# Side-chain substitutions in a minibinder against a Sulfurospirillum Mrr domain protein

The target was a restriction endonuclease type IV Mrr domain-containing protein from an unclassified Sulfurospirillum, or possibly one domain of it.

Target sequence: MADLKYIVEFMSSKGKIFKSSQKIDLNLLQSRKKLDVFICVDLKGFYNIIFHTNQKSRITLASIDSIFELENKIIAHQKHNNKFKYLLISQAALCSKAKDILKQRGWRVYNDLV

Starting 82-residue binder: SYEDLKRTLRELREMLRRLRERFGEEEEEEEEEEEEENYTVGELYRPAEIIAELMKKGDEDSLFIARIIARFLRRILERRLQ

This is the structural model for those sequences.
């Protein structure tokens, strides 16, 4: 599982800089999903929700449906109406349909395979 | 350290002053794709203010973030002042 400092450093290496960052406790969302979730505010003030997975197998449609379920829980717990930017960090490749769906929804996808 | 960050912030503010004098506040530089964001000269003052705010908080996480922002800002300013 990724910690906050790893995410901040990784994203900075991709040119994405945050002024505040928080790891979300999935227990508070009653979720046992094997995902790490972060809410980070960039230097221009935009809120970013970042999903990180250590899944080694290919990211499928079921994988992104699971991510979208978690997204809905996160949004339901937020007290503000700001539009979020969404990022997915994965070492595994995405299937083409999953990649297309994320692109259509405006998500950015990053690969952290060393 | 906090003292290193304090010195760095002073240096960054001087670089910003030089950049504004040479190019004005509205000038943008075309950024490389891996950075993904463009900033005007005037917009680059805000990251420096954020570093100062984080230094005031002074906790370990705030200082970590401040160092990341300072590294980013220095890289941009050095590139634009070359």

The site ran from a target helix bearing K5, V8, E9 and S12, through loop residues I17 and F18, into a strand at K19, with L43 and K44 nearby. The binder engaged it mainly through helix 3. Below, residues belong to the binder unless labelled as the target's. All structures and binding changes came from computational prediction, not measurement.

## 1. F64M

The F64M variant was predicted to perform far worse than the starting design. In helix 3, F64 had rested against target K5, V8 and E9. With methionine, the binder could not be placed reliably, suggesting that a flexible chain was a poor substitute for the ring.

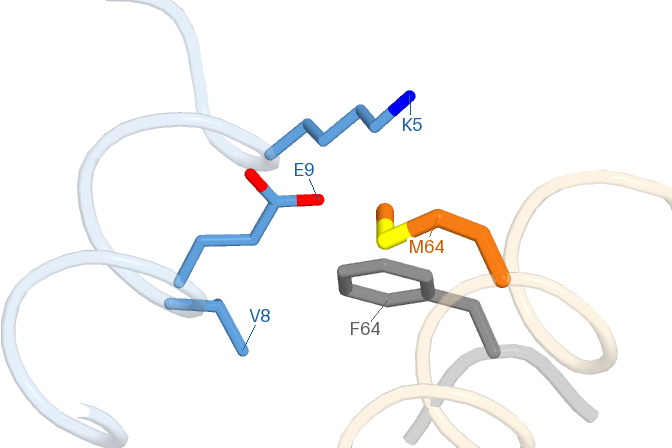
F64M, with the old side chain gray, the new one orange and target K5, V8 and E9 blue. Here and below, any dashes link polar atoms that lie close in one sampled model; only those that persist from model to model count as bonds in the text.

## 2. I65F

Predicted binding improved greatly after I65F. On helix 3, isoleucine had reached only target K19, whereas phenylalanine also met target V8, F18, S20 and S21. The ring probably filled space between the target's helix and strand, outweighing a lost backbone hydrogen bond from N38 to target K44. I65F was carried forward.

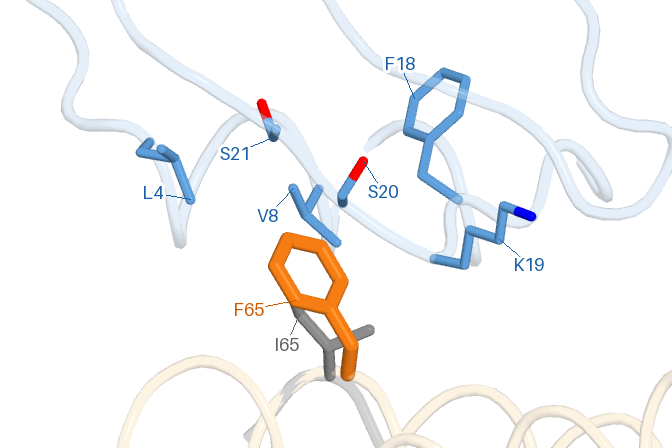
I65F among target L4, V8, F18, K19, S20 and S21.

## 3. E60P/I68Y

The E60P/I68Y variant's computed affinity fell sharply relative to the best design so far. Proline removed helix 3's salt bridge to target K5. Tyrosine hydrogen-bonded to the backbone of target F18 and contacted target S12, which lost its hydrogen bond with R71. Either substitution could have been responsible.

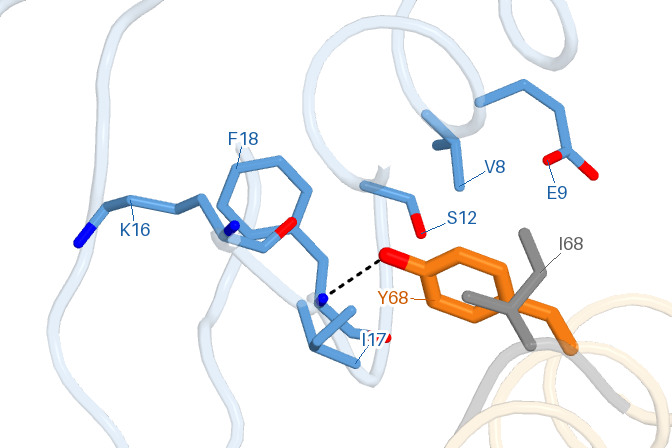
I68Y with target V8, E9, S12, I17 and F18.

## 4. I68K

Introduced into the best design so far, I68K greatly loosened modelled binding. Lysine formed a salt bridge with target E9 but gave up packing against target I17, while R71 lost its bonds to target E9 and S12. The new charge apparently competed with R71 at the cost of a hydrophobic contact.

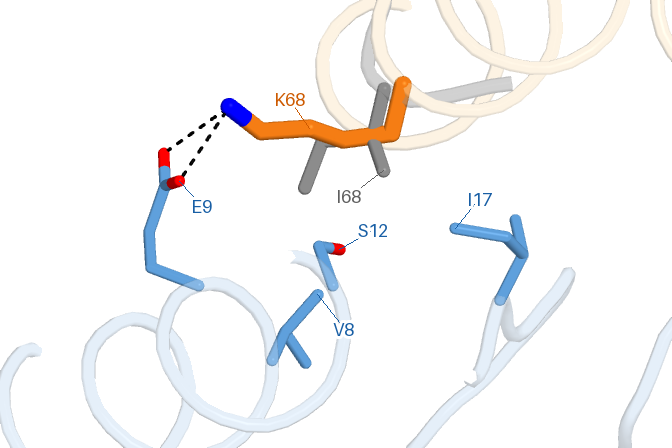
I68K beside target V8, E9, S12 and I17.

## 5. N38V

The N38V variant was predicted to perform on par with the best design so far. This loop position went from grazing target K44 to making a backbone hydrogen bond with it, and E35 paired with target R108. These additions brought no clear benefit, and N38V was not kept.

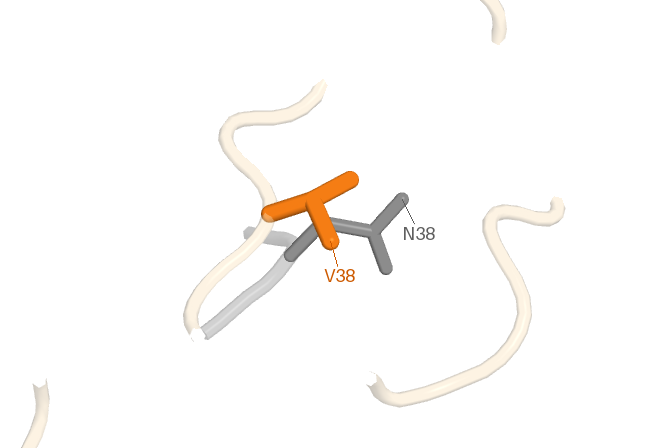
N38V, with no target residue near enough to draw.

## 6. L54E

Modelled binding deteriorated severely after L54E. In helix 2, leucine had only brushed target K19, and glutamate found no lasting partner. However, F64 lost target V8 and E9, so L54 may have supported the helix arrangement that presented this ring.

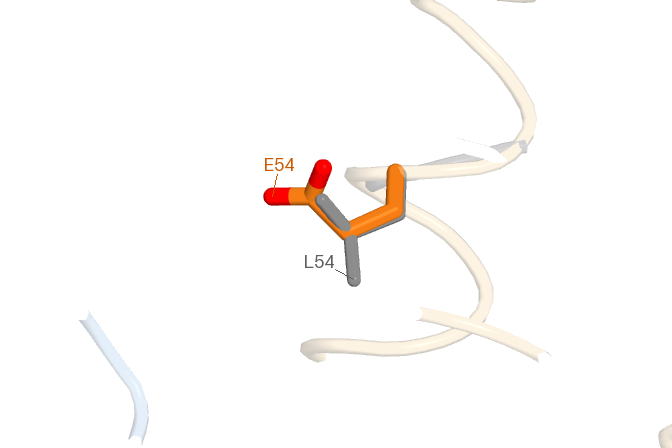
L54E, with the old binder overlaid on the new pose.

## 7. R71E/F72L

The R71E/F72L variant's predicted affidity decreased steeply. Reversing the charge on helix 3 removed the salt bridge to target E9 and the hydrogen bond to target S12. Leucine retained target I17 but traded target L43 for G15, and the binder shifted. Charge repulsion and reduced packing were both plausible causes.

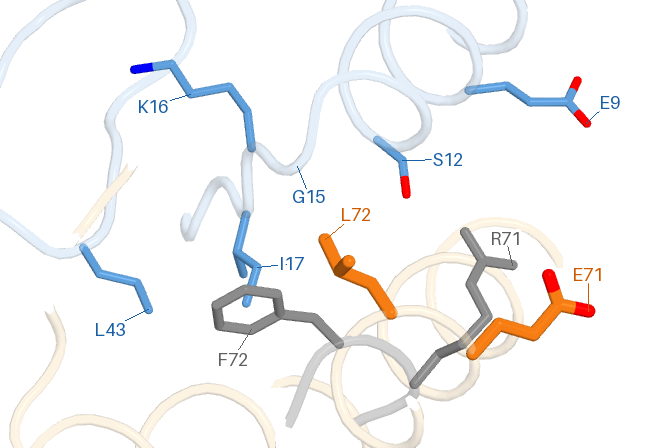
R71E/F72L with target E9, S12, G15, I17 and L43.

## 8. I50M

I50M loosened predicted binding relative to the best design so far. This helix 2 isoleucine had touched target K19 and L43, but methionine kept only the former. The binder moved and F64 lost target V8, hinting that the branched side chain had helped seat the interface.

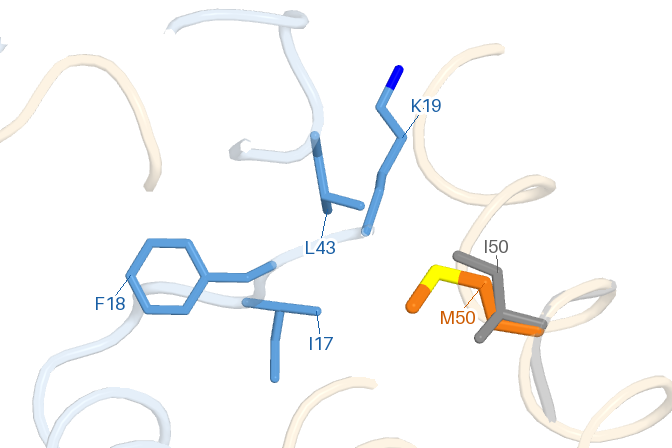
I50M near target I17, F18, K19 and L43, with the old binder overlaid on the new pose.

## 9. I69F

The I69F variant was computed to perform far worse than the best design so far. Its helix 3 ring met target I17 and F18 instead of target K19 and L43, while E60 lost its salt bridge and F64 lost target V8. This position probably lacked room for a ring in the original orientation.

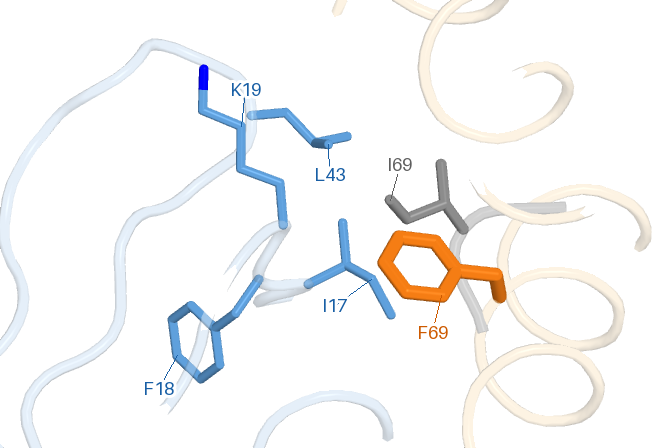
I69F among target I17, F18, K19 and L43.

## 10. E31S/F64V

Expected binding deteriorated markedly after E31S/F64V. Loop position 31 had no stable target contact either way. Valine kept target K5 but fell short of target V8 and E9, and E60 and R71 each lost a polar contact. F64V was the likelier cause, given trial 1, though it was not isolated.

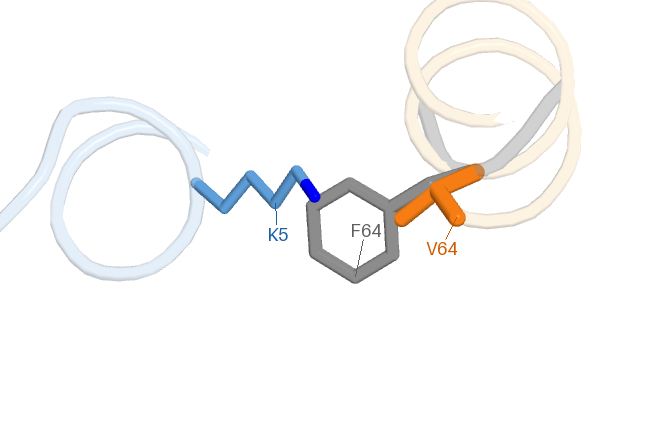
F64V beside target K5, with the old binder overlaid on the new pose.

## 11. N38H

The N38H variant's predicted affinity was maintained. Histidine gave up the loop's glancing contact with target K44, which suggested, as valine had, that this side chain mattered little. It was not carried forward.

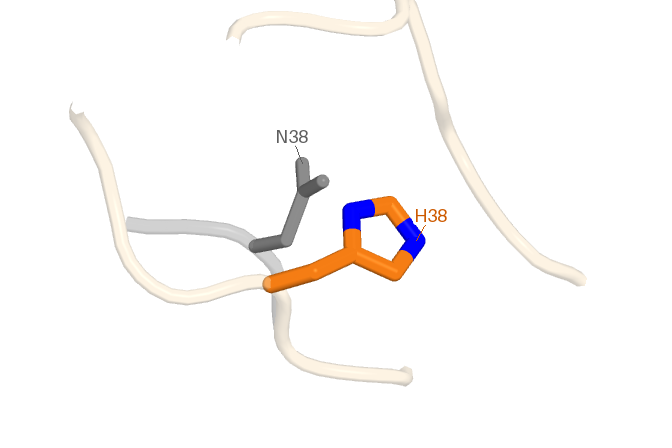
N38H, with no target residue within drawing distance.

## 12. E34N/F65V

Added to the best design so far, E34N/F65V greatly weakened computed binding. Loop position 34 had no persistent partner before or after, while valine reduced position 65's broad packing to target K19 alone. That resembled the original isoleucine, so losing the ring probably explained the drop.

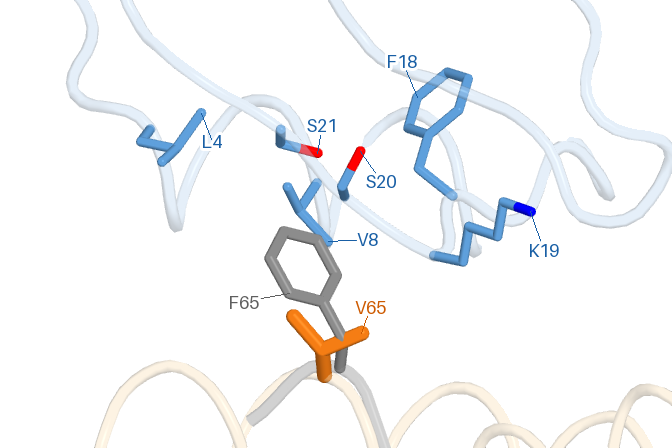
F65V among target L4, V8, F18, K19, S20 and S21.

## 13. F64P

The F64P variant was predicted to fare much worse than the best design so far. The ring that had covered target K5, V8 and E9 was gone, and no reliable binding arrangement emerged. Proline, which lacks a backbone NH, may also have disrupted helix 3.

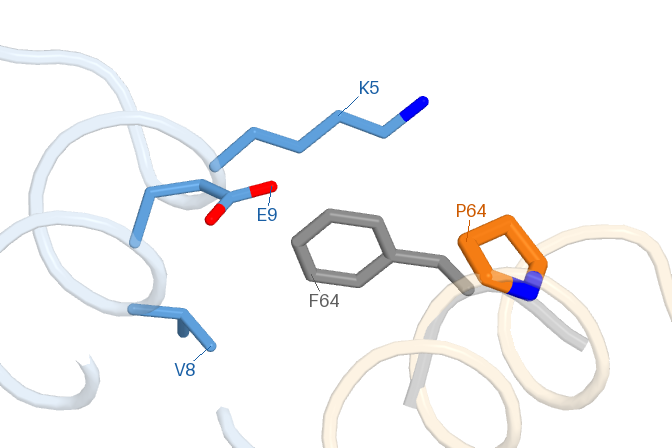
F64P near target K5, V8 and E9, with the variant overlaid on the earlier pose.

## 14. E34D/E37W

Modelled binding remained comparable after E34D/E37W. Neither loop glutamate had held the target consistently, and nor did aspartate. Tryptophan lay against target G15 without evident gain, and the pair was not kept.

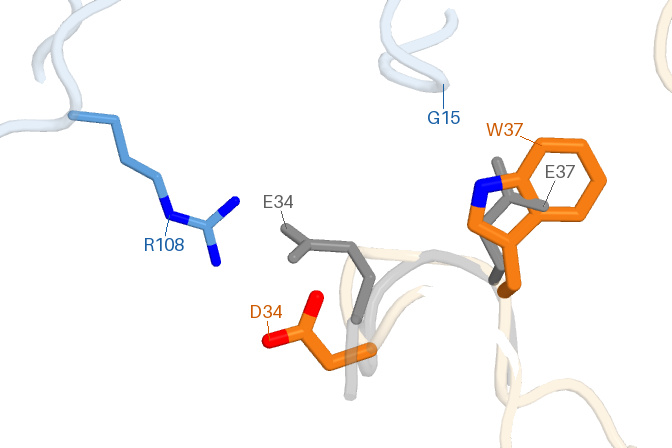
E34D/E37W with target G15 and R108.

## 15. I68L

The I68L variant's computed affinity held about level. Packing moved from target E9 and I17 to target V8 and S12, and R71 lost its hydrogen bond to that serine. A similarly sized hydrophobic residue seemed acceptable here, although isoleucine stayed in the design.

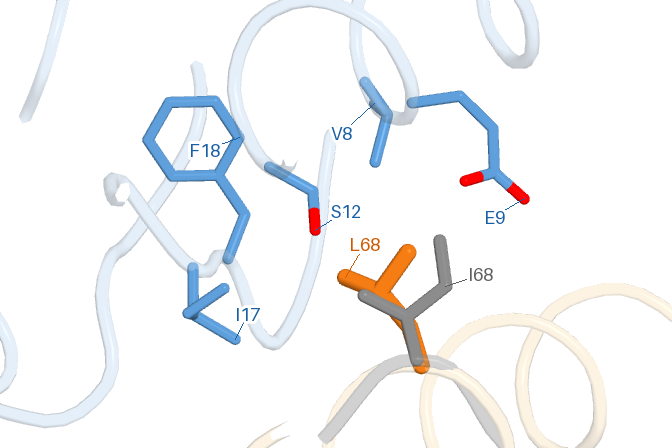
I68L beside target V8, E9, S12, I17 and F18.

## 16. E31T/R46N

Built into the best design so far, E31T/R46N tightened predicted binding. Neither new residue made a stable target contact, but R46N removed a helix 2 positive charge close to target K19. In the loop, E34 and E35 engaged target R108, and E35 also met target K16. Reduced repulsion was a plausible explanation, though neither substitution was tried alone. Both were carried forward.

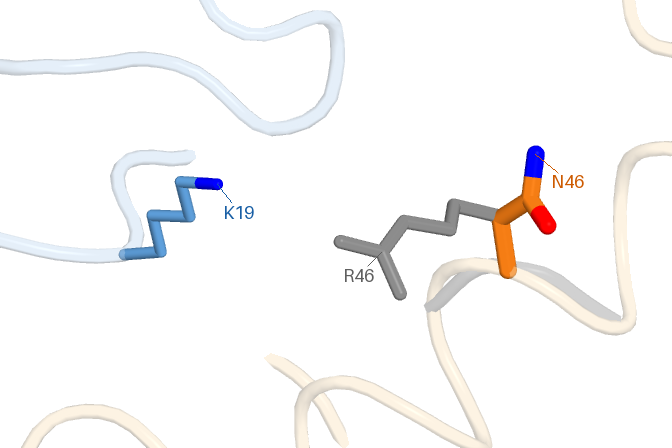
R46N beside target K19.

## 17. E36A/L44N

The E36A/L44N variant was predicted to perform worse than the best design so far. Loop residue E36 had only skimmed target G15, and position 44 in helix 2 had no lasting contact either way. The binder shifted, bringing Y45 against target L43 and K44 while E35 lost target K16 and Y110, so the effect seemed indirect.

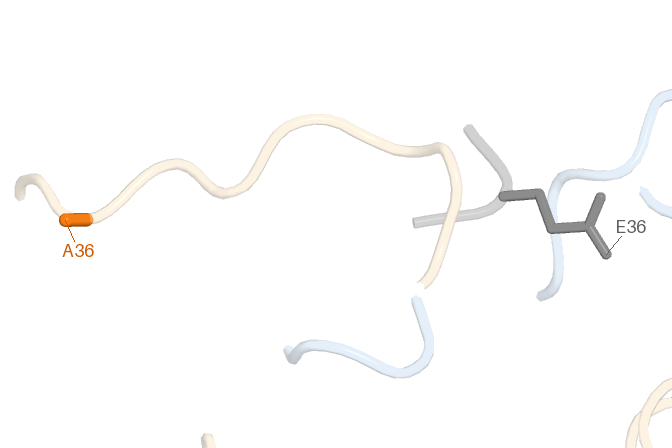
E36A, with the old binder overlaid on the new pose.

## 18. E34D/I69Y

Computed binding deteriorated greatly after E34D/I69Y. The shorter aspartate lost its salt bridge to target R108, as did neighbouring E35. Tyrosine hydrogen-bonded to the backbone of target F18 but left target K19 and L43. This echoed I69F, although the loop substitution may also have contributed.

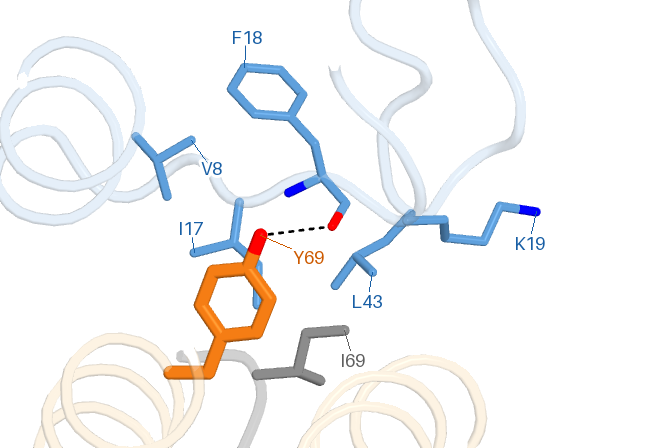
I69Y among target V8, I17, F18, K19 and L43.

## The final design and what the target wants

The best design overall was E31T/R46N/I65F, with a confidently modelled interface and far better predicted binding than the start.

Final sequence: SYEDLKRTLRELREMLRRLRERFGEEEEEETEEEEEENYTVGELYNPAEIIAELMKKGDEDSLFFARIIARFLRRILERRLQ

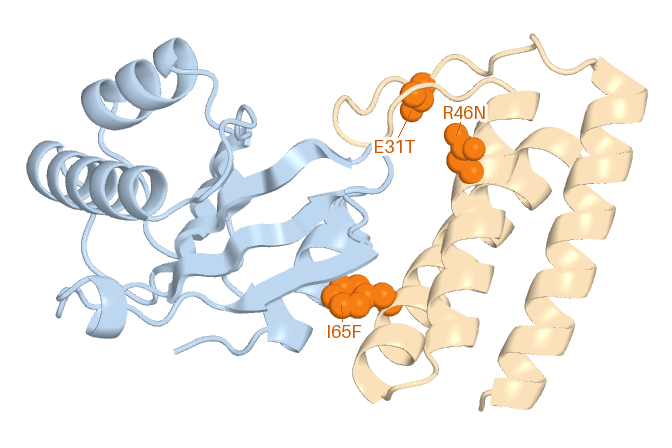
The final complex, with the target pale blue, the binder pale orange and side chains that differ from the start as orange spheres.

The predictions favored a hydrophobic face on helix 3, with phenylalanine at 64 against the target's helix and at 65 between its helix and strand. Elsewhere they preferred aliphatic residues: isoleucine or leucine at 68, isoleucine at 69 and 50 near target K19, and a supporting leucine at 54. F72 covered target I17 and L43, though it was never changed alone.

Around that face, the favored design matched charges, with E60 near target K5, R71 near target E9, loop glutamates near target R108 and a neutral residue at 46. That evidence came from paired substitutions and was less certain. Position 38 tolerated change. The predictions argued against removing the rings at 64 or 65, placing a ring at 69, or putting lysine at 68 or glutamate at 54, even when a new polar contact came in exchange.